# Fitting a nanobody to a charged patch on a recombinase domain

How do you grip a surface that is already comfortable in water? Our target, a resolvase/invertase-type recombinase catalytic domain-containing protein from Eubacteriales, presents a site made largely of loops, where acids and bases lie side by side and hydrophobic groups are scarce. A binder has to replace the water it displaces with suitable partners, without pressing like charges together.

The target sequence is: MEHKRTWIYCRVAYPDAHALASQQAALEAFAEKQGFEIAGTTAEQAGRLDFSRRGLTEVSNAVDAGEVDLLLVANLSRLGRDVVKTDAYLRWLEDRLVEVVCADGMVPQTATEILHELMKASVAN

The starting nanobody is: DVQLVESGGGLVQPGGSLRLSCAASESISSINKLAWYRQGPGEQRELVAVINSEGKTHYADSVKGRFTISRDNAKNMVYLLMSNLRPEDTAVYYCNRRGREPWGQGTQVTVSS

Backbone model:
């Protein structure tokens, strides 16, 4: 069976090295349990609205290089909180044949589902 | 491990066409993604085209509309049909499943007037 080459992306909005490390460790364990091959990991502190941020750019470059089959995040809000930009990024990944997996549950397929997932987190994170 | 051997390269004039072939040593029906990469003189290796097991494709912007990737699982073959070739398409072309080692020897395509 061919393992999916997985890029792990971690993000926290505020300085908390423990929270960032915990997020990364949980995703690494999730990837191993699922049989995903970890091809790379990006972890950063960055605001949820800046889709030009260094860490996400690193992910995008790996995707464009053909190095990624799957992007793994804890939940959809790790990518961002802007519905339109999040939807655009998910479609950009899909066009490049990259699957998105959220460790906390199902991946949204429509703009309405994206809005729903992003509204779940009422607490800053 | 699956070995992938490239062939079909050659010298062609601008505007010409060429079909590259990639022969697999084992069945490719269980392999999700197969891709063509190329490396021009003094350049880094770059993704050209990818095809998955469902037949969905993605192309680099520089070749979109001119190149077509295809796979024939029954023959264990991957193809790259190149049309309207330009001098900047000159490169060694590689077939690969993971975008990483091991790489085959590749096949040279030279587009020159």
């Amino acid at each position: 069976m061919e393992h999916k080459r997985t890029w792990i992306y971690c993000r926290v909005a505020y300085p908390d090295a423990h929270a960032l490390a915990s997020q990364q460790a949980a995703l690494e364990a999730f990837a191993e349990k699922q049989g995903f091959e970890i091809a790379g990991t990006t972890a950063e502190q960055a605001g949820r609205l800046d889709f030009s941020r260094r860490g996400l750019t690193e992910v995008s470059n790996a995707v464009d290089a053909g190095e990624v089959d799957l992007l793994l995040v804890a939940n959809l809000s790790r990518l961002g909180r802007d519905v339109v930009k999040t939807d655009a990024y998910l479609r950009w990944l899909e066009d490049r044949l990259v699957e998105v997996v959220c460790a906390d549950g199902m991946v949204p397929q429509t703009a309405t589902e994206i809005l729903h997932e992003l509204m779940k987190a009422s607490v800053a994170n | 491990d699956v070995q992938l051997v490239e062939s079909g390269g050659g010298l062609v004039q601008p505007g010409g066409s060429l079909r590259l072939s990639c022969a697999a040593s084992e069945s490719i029906s269980s392999i999700n993604k197969l891709a063509w990469y190329r490396q021009g003189p003094g350049e880094q290796r770059e993704l050209v085209a990818v095809i998955n097991s469902e037949g969905k494709t993605h192309y680099a912007d520089s070749v979109k509309g001119r190149f077509t990737i295809s796979r024939d699982n029954a023959k264990n073959m991957v193809y790259l049909l190149m049309s309207n070739l330009r001098p900047e398409d000159t490169a060694v072309y590689y077939c690969n499943r993971r975008g990483r080692e091991p790489w085959g020897q590749g096949t040279q395509v030279t587009v020159s007037s």

Residues are numbered sequentially along each chain, not by an antibody convention. Every structure and binding outcome here comes from computation, and none has been measured.

In the starting model, the binder's CDR1 reaches the target's Glu2, Asp69 and Leu97. CDR2 lies against the target's Asp95, Arg96 and Leu97, while arginines in CDR3 pair with its Glu2 and Glu37. Each step makes one or more mutations in the running best, which to begin with is this nanobody.

## 1. Arg98Trp

Relative to the running best, is the Arg98Trp variant predicted to be a tighter or a looser binder? Looser. In CDR3, the binder's Arg98 forms a salt bridge with the target's Glu37 and uses its backbone to hydrogen-bond to the target's Arg5. With tryptophan, the model finds no reliable placement for the nanobody. A broad, rigid ring may fit poorly where the main chain comes so close to the target.

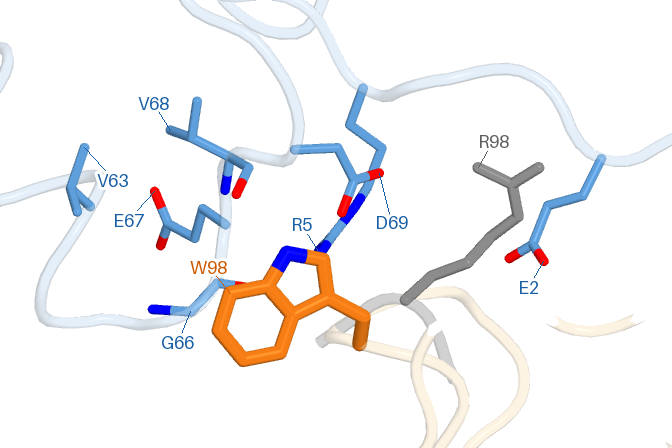
Arg98Trp laid onto the earlier pose near the target's Glu2, Arg5 and Gly66, with the old side chain gray, the new one orange and target residues blue. Here and below, any dashes link polar atoms that lie close in one sampled model; the text follows the consensus of the predictions, so the two can differ.

## 2. Asn52Ile

Is it correct to say that Asn52Ile outperforms the running best in predicted binding? Incorrect; it underperforms. The binder's Asn52, in CDR2, rests against the target's Leu97, so a hydrophobic replacement sounds reasonable. Yet the variant has no convincing pose. Isoleucine branches close to the backbone, and its shape may matter more here than its hydrophobicity.

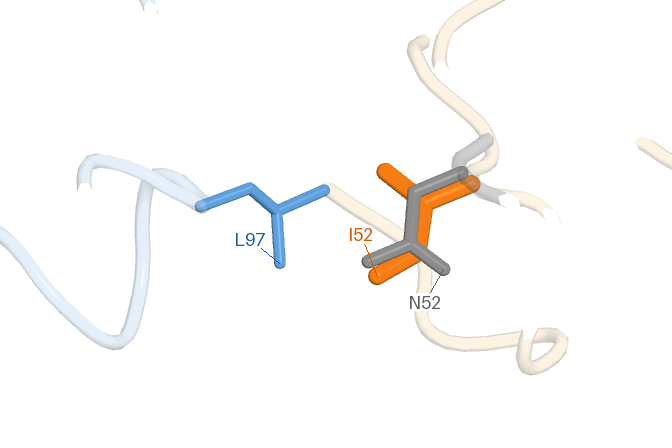
Asn52Ile beside the target's Leu97.

## 3. Lys33Trp and His58Asp

Is predicted binding enhanced by Lys33Trp together with His58Asp? No, it is greatly diminished. Lys33, in CDR1, pairs with the target's Asp69 and hydrogen-bonds to the backbone of its Leu97. His58, in CDR2, bonds to the backbone of the target's Asp95 and lies against its Arg96 and Leu97. The variant cannot be placed with confidence. Two polar anchors change at once, so we cannot divide the blame.

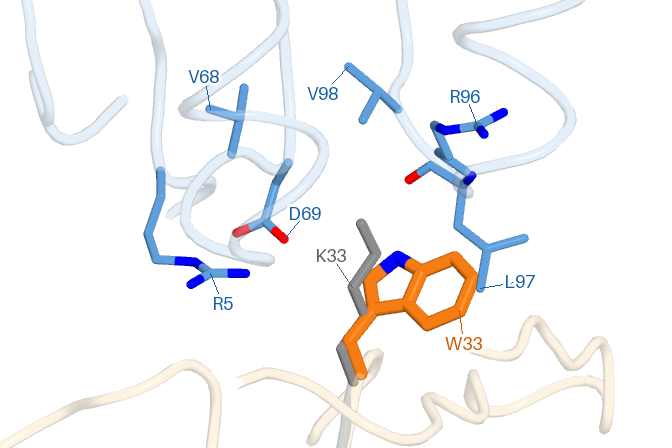
Lys33Trp laid onto the earlier pose near the target's Arg5, Asp69 and Leu97.

## 4. Thr57Asn

Does Thr57Asn make a tighter or a looser binder in the model? Neither; predicted affinity roughly matches the running best. In CDR2, threonine only grazes the target's Asp95 and Leu97, and asparagine does the same. Exchanging small polar groups at the rim apparently changes little, and threonine stays.

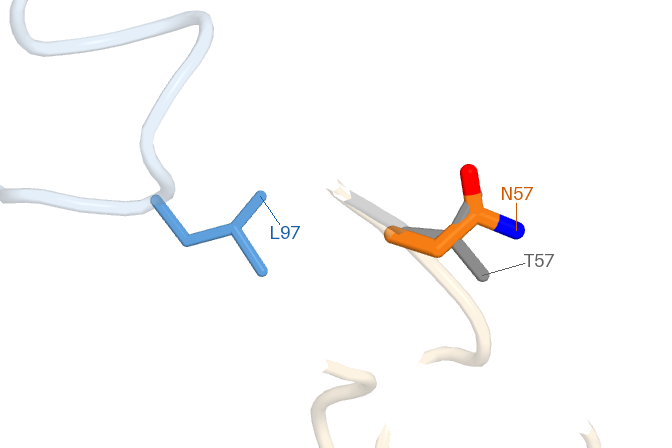
Thr57Asn near the target's Leu97.

## 5. Thr57Tyr

Would we be correct to expect Thr57Tyr to outperform the running best? No; predicted performance is on par. Even this large ring merely brushes the target's Asp95 and Leu97. The binder's neighboring His58 gains a hydrogen bond to that aspartate, with no clear benefit. Position 57 seems tolerant because it is so little engaged, and we keep threonine.

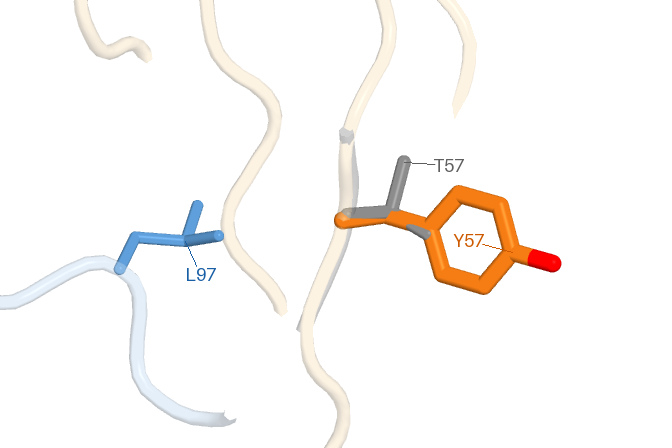
Thr57Tyr near the target's Leu97.

## 6. Lys33Val

Is binding enhanced by Lys33Val? No, the prediction is that it is diminished. Valine scarcely reaches the target's Asp69, giving up lysine's salt bridge as well as its contacts with the target's Leu97. The binder's Arg98 also loses the target's Glu37, although it picks up contacts with Gly66 and Val68 there. Lysine sits near the target's like-charged Arg5, but its length and charged tip appear to be worth that cost.

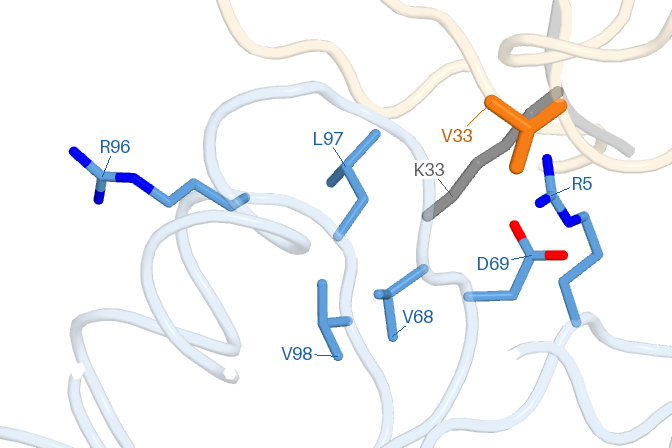
Lys33Val among the target's Arg5, Asp69 and Leu97.

## 7. Gly99Leu

Should we expect a tighter or a looser binder from Gly99Leu? Looser. The CDR3 glycine makes only glancing contact with the target's Arg5, and with leucine the complex becomes uncertain. So faint a contact does not explain the loss. Perhaps the loop needs glycine's backbone freedom, or has no room for a side chain.

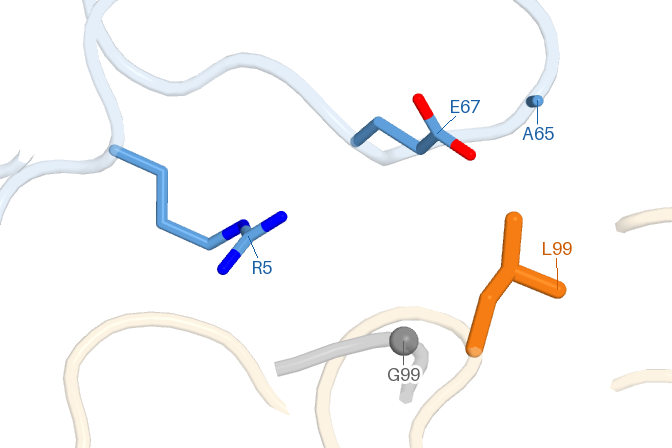
Gly99Leu near the target's Arg5, Ala65 and Glu67.

## 8. His58Tyr and Arg100Phe

Is it correct that His58Tyr with Arg100Phe outperforms the running best? Incorrect; the pair is predicted to underperform, and no dependable pose emerges. Tyrosine puts a larger ring where histidine bonds to the backbone of the target's Asp95. Phenylalanine removes the CDR3 charge that pairs with the target's Glu37. Either change, or both, could be responsible.

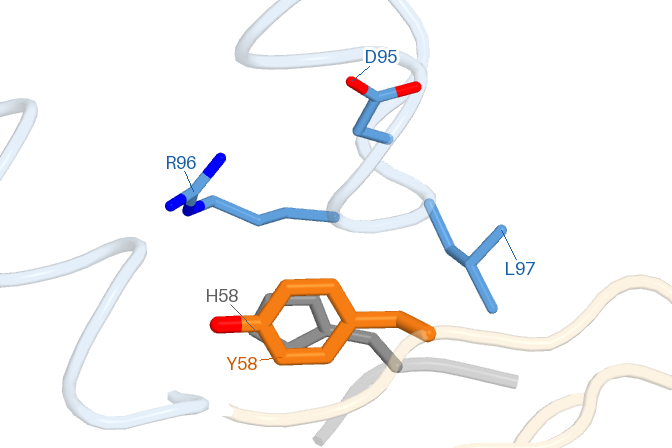
His58Tyr beside the target's Asp95, Arg96 and Leu97.

## 9. Asn32Tyr and Glu101Lys

Do Asn32Tyr and Glu101Lys together enhance predicted binding? No, it is essentially unaltered. In CDR1, Asn32 makes a backbone hydrogen bond to the target's Glu2, whereas tyrosine lies against the target's Lys4 and Asp69. The binder's Arg98 gains a salt bridge to that Glu2 but sits near the target's positive Arg5. CDR3 position 101 has no lasting target contact with either charge. We carry neither mutation forward from this step.

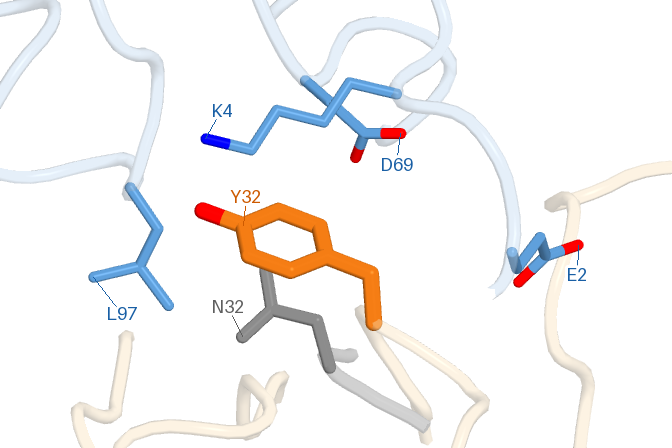
Asn32Tyr near the target's Glu2, Lys4 and Asp69.

## 10. Arg98Lys

Is the Arg98Lys variant modelled as a tighter or a looser binder? Looser. Lysine could in principle keep arginine's salt bridge to the target's Glu37, yet the nanobody finds no settled position. Positive charge alone, we infer, is not what makes a residue suit position 98.

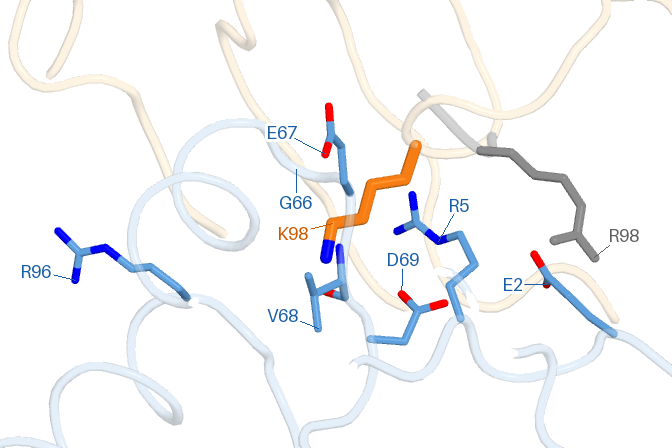
Arg98Lys laid onto the earlier pose near the target's Glu2, Arg5 and Gly66.

## 11. His58Phe

Is it fair to say that His58Phe outperforms the running best? No; it underperforms in the prediction, with no trustworthy pose. Phenylalanine offers a ring to lay against the target's Arg96 and Leu97, but its side chain cannot hydrogen-bond to the backbone of the target's Asp95. Histidine's combination of compact shape and polar nitrogens probably matters, which also fits the paired mutations to aspartate and tyrosine.

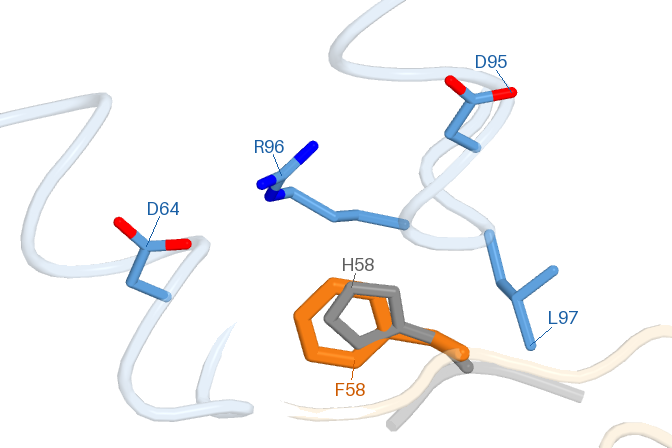
His58Phe beside the target's Asp95, Arg96 and Leu97.

## 12. Lys56Trp and Arg98Asp

Is binding enhanced by Lys56Trp with Arg98Asp? No, it is predicted to fall sharply, and the placement is unreliable. Lys56, in CDR2, only skims the target's Leu97. The second mutation puts an acid where arginine paired with the target's Glu37. Repulsion is plausible, but we cannot separate it from the effect of the new tryptophan.

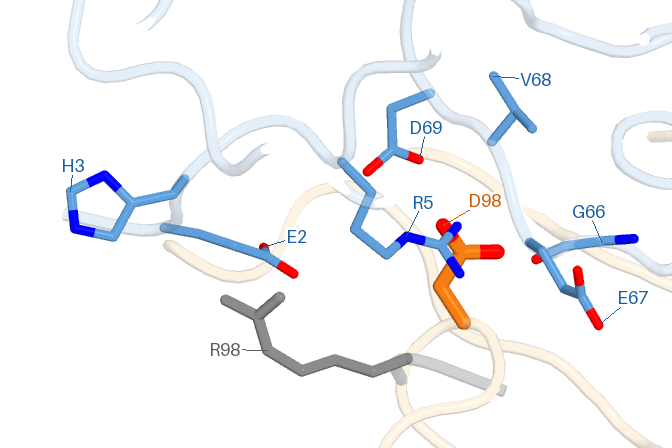
Arg98Asp laid onto the earlier pose near the target's Glu2, Arg5 and Glu67.

## 13. Arg98Tyr and Arg100Ile

Do Arg98Tyr and Arg100Ile give a tighter or a looser predicted binder? Much looser, with no credible pose. Both CDR3 arginines form salt bridges with the target's Glu37, and neither replacement can. Leaving that acid without a partner may be costly, as may another bulky ring at position 98. The starting nanobody remains the running best.

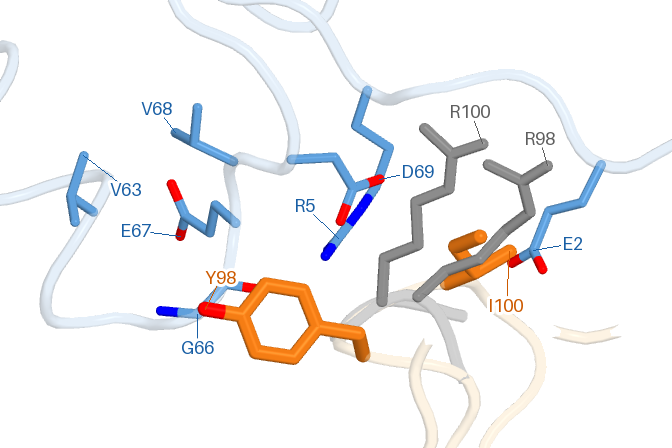
Arg98Tyr and Arg100Ile laid onto the earlier pose near the target's Glu2, Arg5 and Glu67.

## 14. Asn32Tyr

Is it correct to say that Asn32Tyr alone outperforms the running best? Correct; it is predicted to bind better, and it becomes the new running best. The backbone hydrogen bond to the target's Glu2 again gives way to packing on its Lys4 and Asp69, and the binder's Arg98 adds a salt bridge to that Glu2. Tyrosine probably suits this spot because its ring can cover the hydrocarbon stretches of charged side chains while its hydroxyl stays hydrated.

What, then, happens in step 9? Glu101Lys seems to cancel the gain, for reasons the contacts do not reveal.

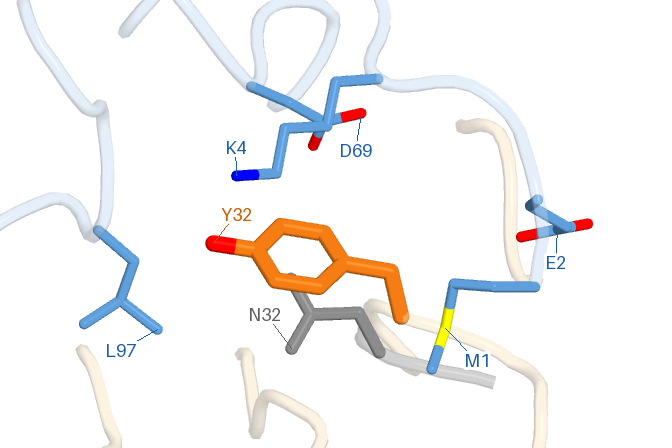
Asn32Tyr near the target's Met1, Glu2, Lys4 and Asp69.

## 15. Ser30Val and Arg98Ser

Is predicted binding enhanced by Ser30Val with Arg98Ser? Yes, enhanced, and both are carried forward. In CDR1, valine preserves serine's main-chain hydrogen bond with the backbone of the target's Glu2. At position 98, serine gives up salt bridges to the target's Glu2 and Glu37, but it also removes a positive charge from beside the target's Arg5. It keeps the backbone bond to that arginine and adds a hydrogen bond to the backbone of the target's Gly66.

Meanwhile, the binder's Arg100 picks up the target's Glu2 and the backbone of its His3, and itself comes near the target's Arg5. A small residue at 98 may let this neighbor take over the charge pairing, though neither mutation is tested alone.

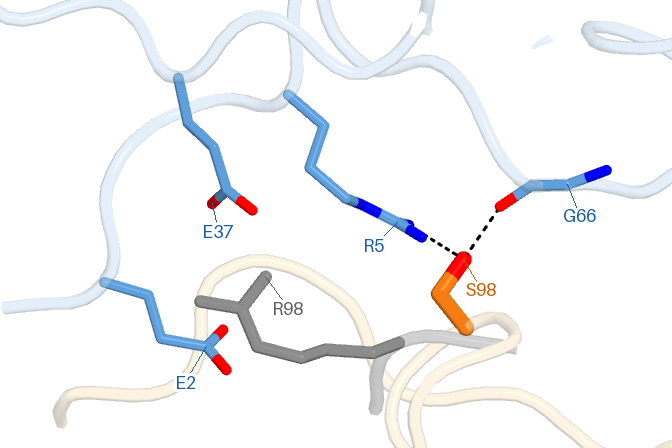
Arg98Ser among the target's Glu2, Arg5, Glu37 and Gly66.

## 16. Ser98Gly

Relative to the running best, is Ser98Gly expected to bind more tightly or more loosely? More tightly, so glycine is kept. Serine's hydrogen bond to the target's Gly66 disappears, while the backbone bond to the target's Arg5 survives. The binder's Lys33 now bonds to the Gly66 backbone instead, giving up its bond to the target's Leu97 and some packing on the target's Asp69.

Why should having no side chain help? The useful part of position 98 appears to be its main chain, and the vacated space may let Lys33 settle. That reading fits the poor showing of tryptophan and lysine here.

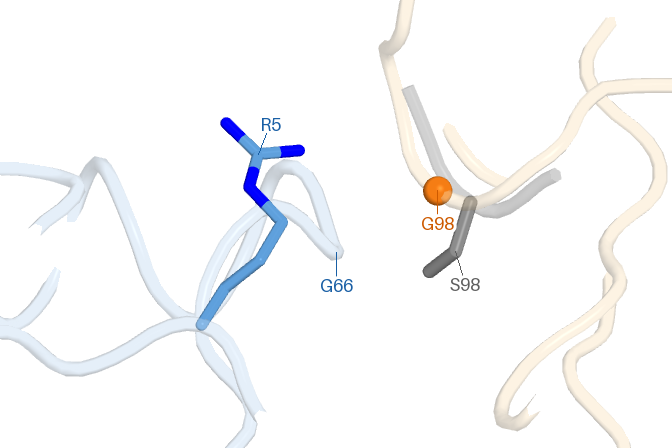
Ser98Gly beside the target's Arg5 and Gly66.

## 17. Ser29Pro and Arg97Tyr

Is it correct that Ser29Pro with Arg97Tyr outperforms the running best? Incorrect; predicted binding is far poorer, and the model cannot place the variant securely. Ser29, in CDR1, has only a faint contact with the target's Met1, but proline could distort the loop. In CDR3, tyrosine cannot keep Arg97's salt bridge with the target's Glu2. Both explanations remain open.

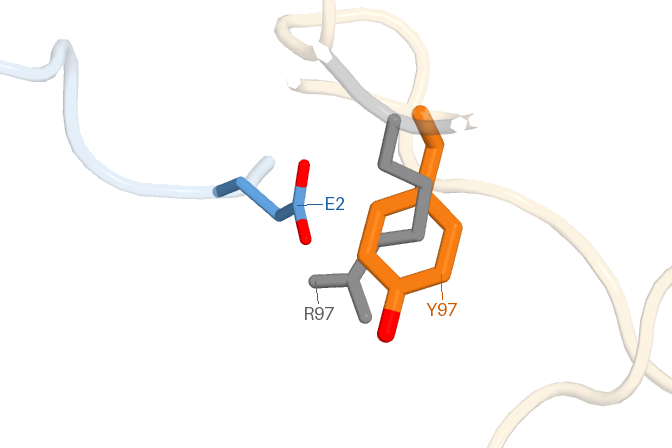
Arg97Tyr laid onto the earlier pose beside the target's Glu2.

## 18. Lys56Arg

Does Lys56Arg enhance binding? No, the predicted strength is essentially unaltered. Arginine rests against the target's Leu97, which lysine only skims, and the charge stays the same. Extra contact at this edge of CDR2 seems to be worth little, so lysine stays.

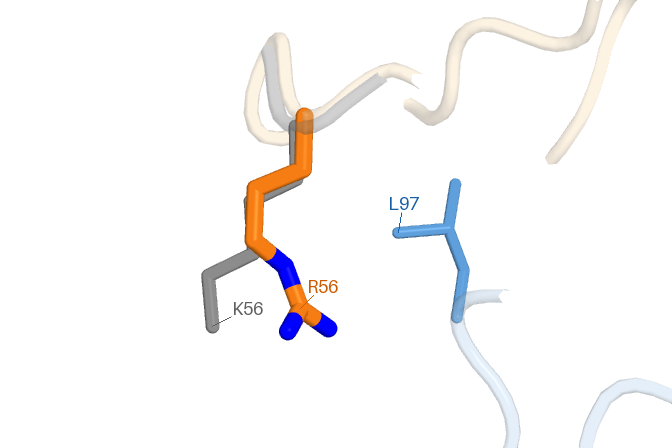
Lys56Arg beside the target's Leu97.

## 19. Lys33Leu

Is Lys33Leu predicted to be a tighter or a looser binder than the running best? Far looser, so we keep lysine. Lys33 now hydrogen-bonds to the backbones of the target's Gly66 and Val68 and forms a salt bridge with its Asp69. Leucine makes only passing contact with the target's Arg5, Gly66 and Asp69. As with valine, the likely trouble is that a hydrocarbon has nothing to offer a cluster of oxygen atoms.

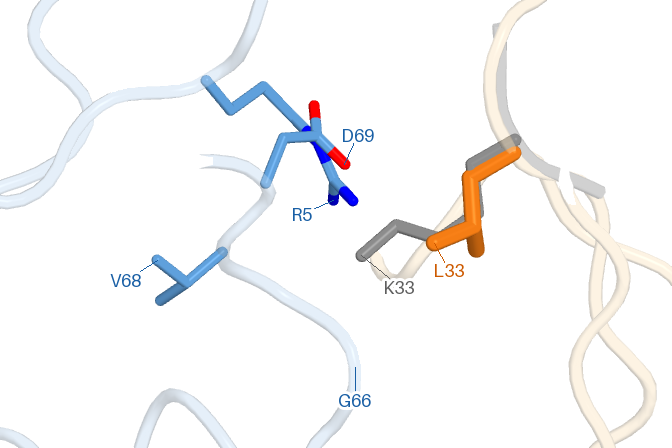
Lys33Leu among the target's Arg5, Gly66, Val68 and Asp69.

## What does this target want from a binder?

The best design overall comes from step 16 and differs from the start by Ser30Val, Asn32Tyr and Arg98Gly. Its predicted binding is far better than the starting nanobody's, although its modelled interface is only moderately confident.

Its sequence is: DVQLVESGGGLVQPGGSLRLSCAASESISVIYKLAWYRQGPGEQRELVAVINSEGKTHYADSVKGRFTISRDNAKNMVYLLMSNLRPEDTAVYYCNRGGREPWGQGTQVTVSS

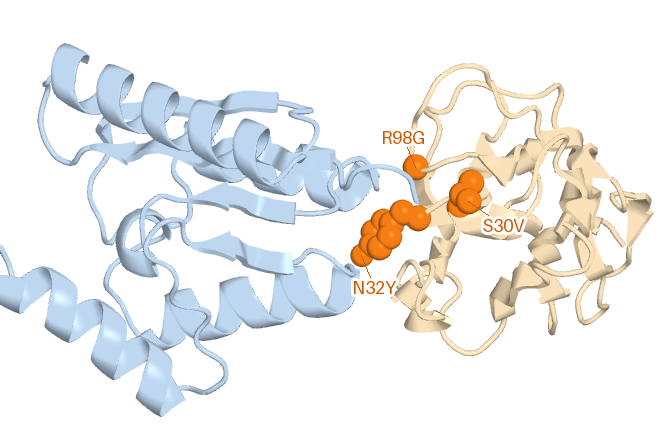
The whole final complex, with the target pale blue, the binder pale orange and the side chains that differ from the start as orange spheres.

In CDR1, the predictions favor lysine at 33, whose long, charged side chain serves the target's Asp69 and nearby backbone oxygens. They favor tyrosine at 32, lying on the target's Lys4 and Asp69. Position 30 holds the target's Glu2 through the backbone, and valine's own contribution is unknown.

In CDR2, they favor histidine at 58, which combines a hydrogen bond to the backbone of the target's Asp95 with packing on its Arg96 and Leu97. The binder's Val50 and Asn52 also cover that leucine, while positions 56 and 57 gain nothing from the single mutations tried. Ser53 on the target's Met1 and the framework's Tyr37 on the backbone of its Ala65 add contacts that remain untested.

In CDR3, they favor glycine at 98 and 99, with the backbone of 98 bonded to the target's Arg5. The flanking Arg97 and Arg100 pair with the target's Glu2 and Glu37 respectively, though neither is mutated alone.

What should we avoid? The predictions argue against hydrophobic replacements at binder positions 33, 52 and 58, and against added bulk at 98 and 99. They favor a binder that keeps its polar anchors, lays a tyrosine on the charged surface and leaves room for its main chain to come close.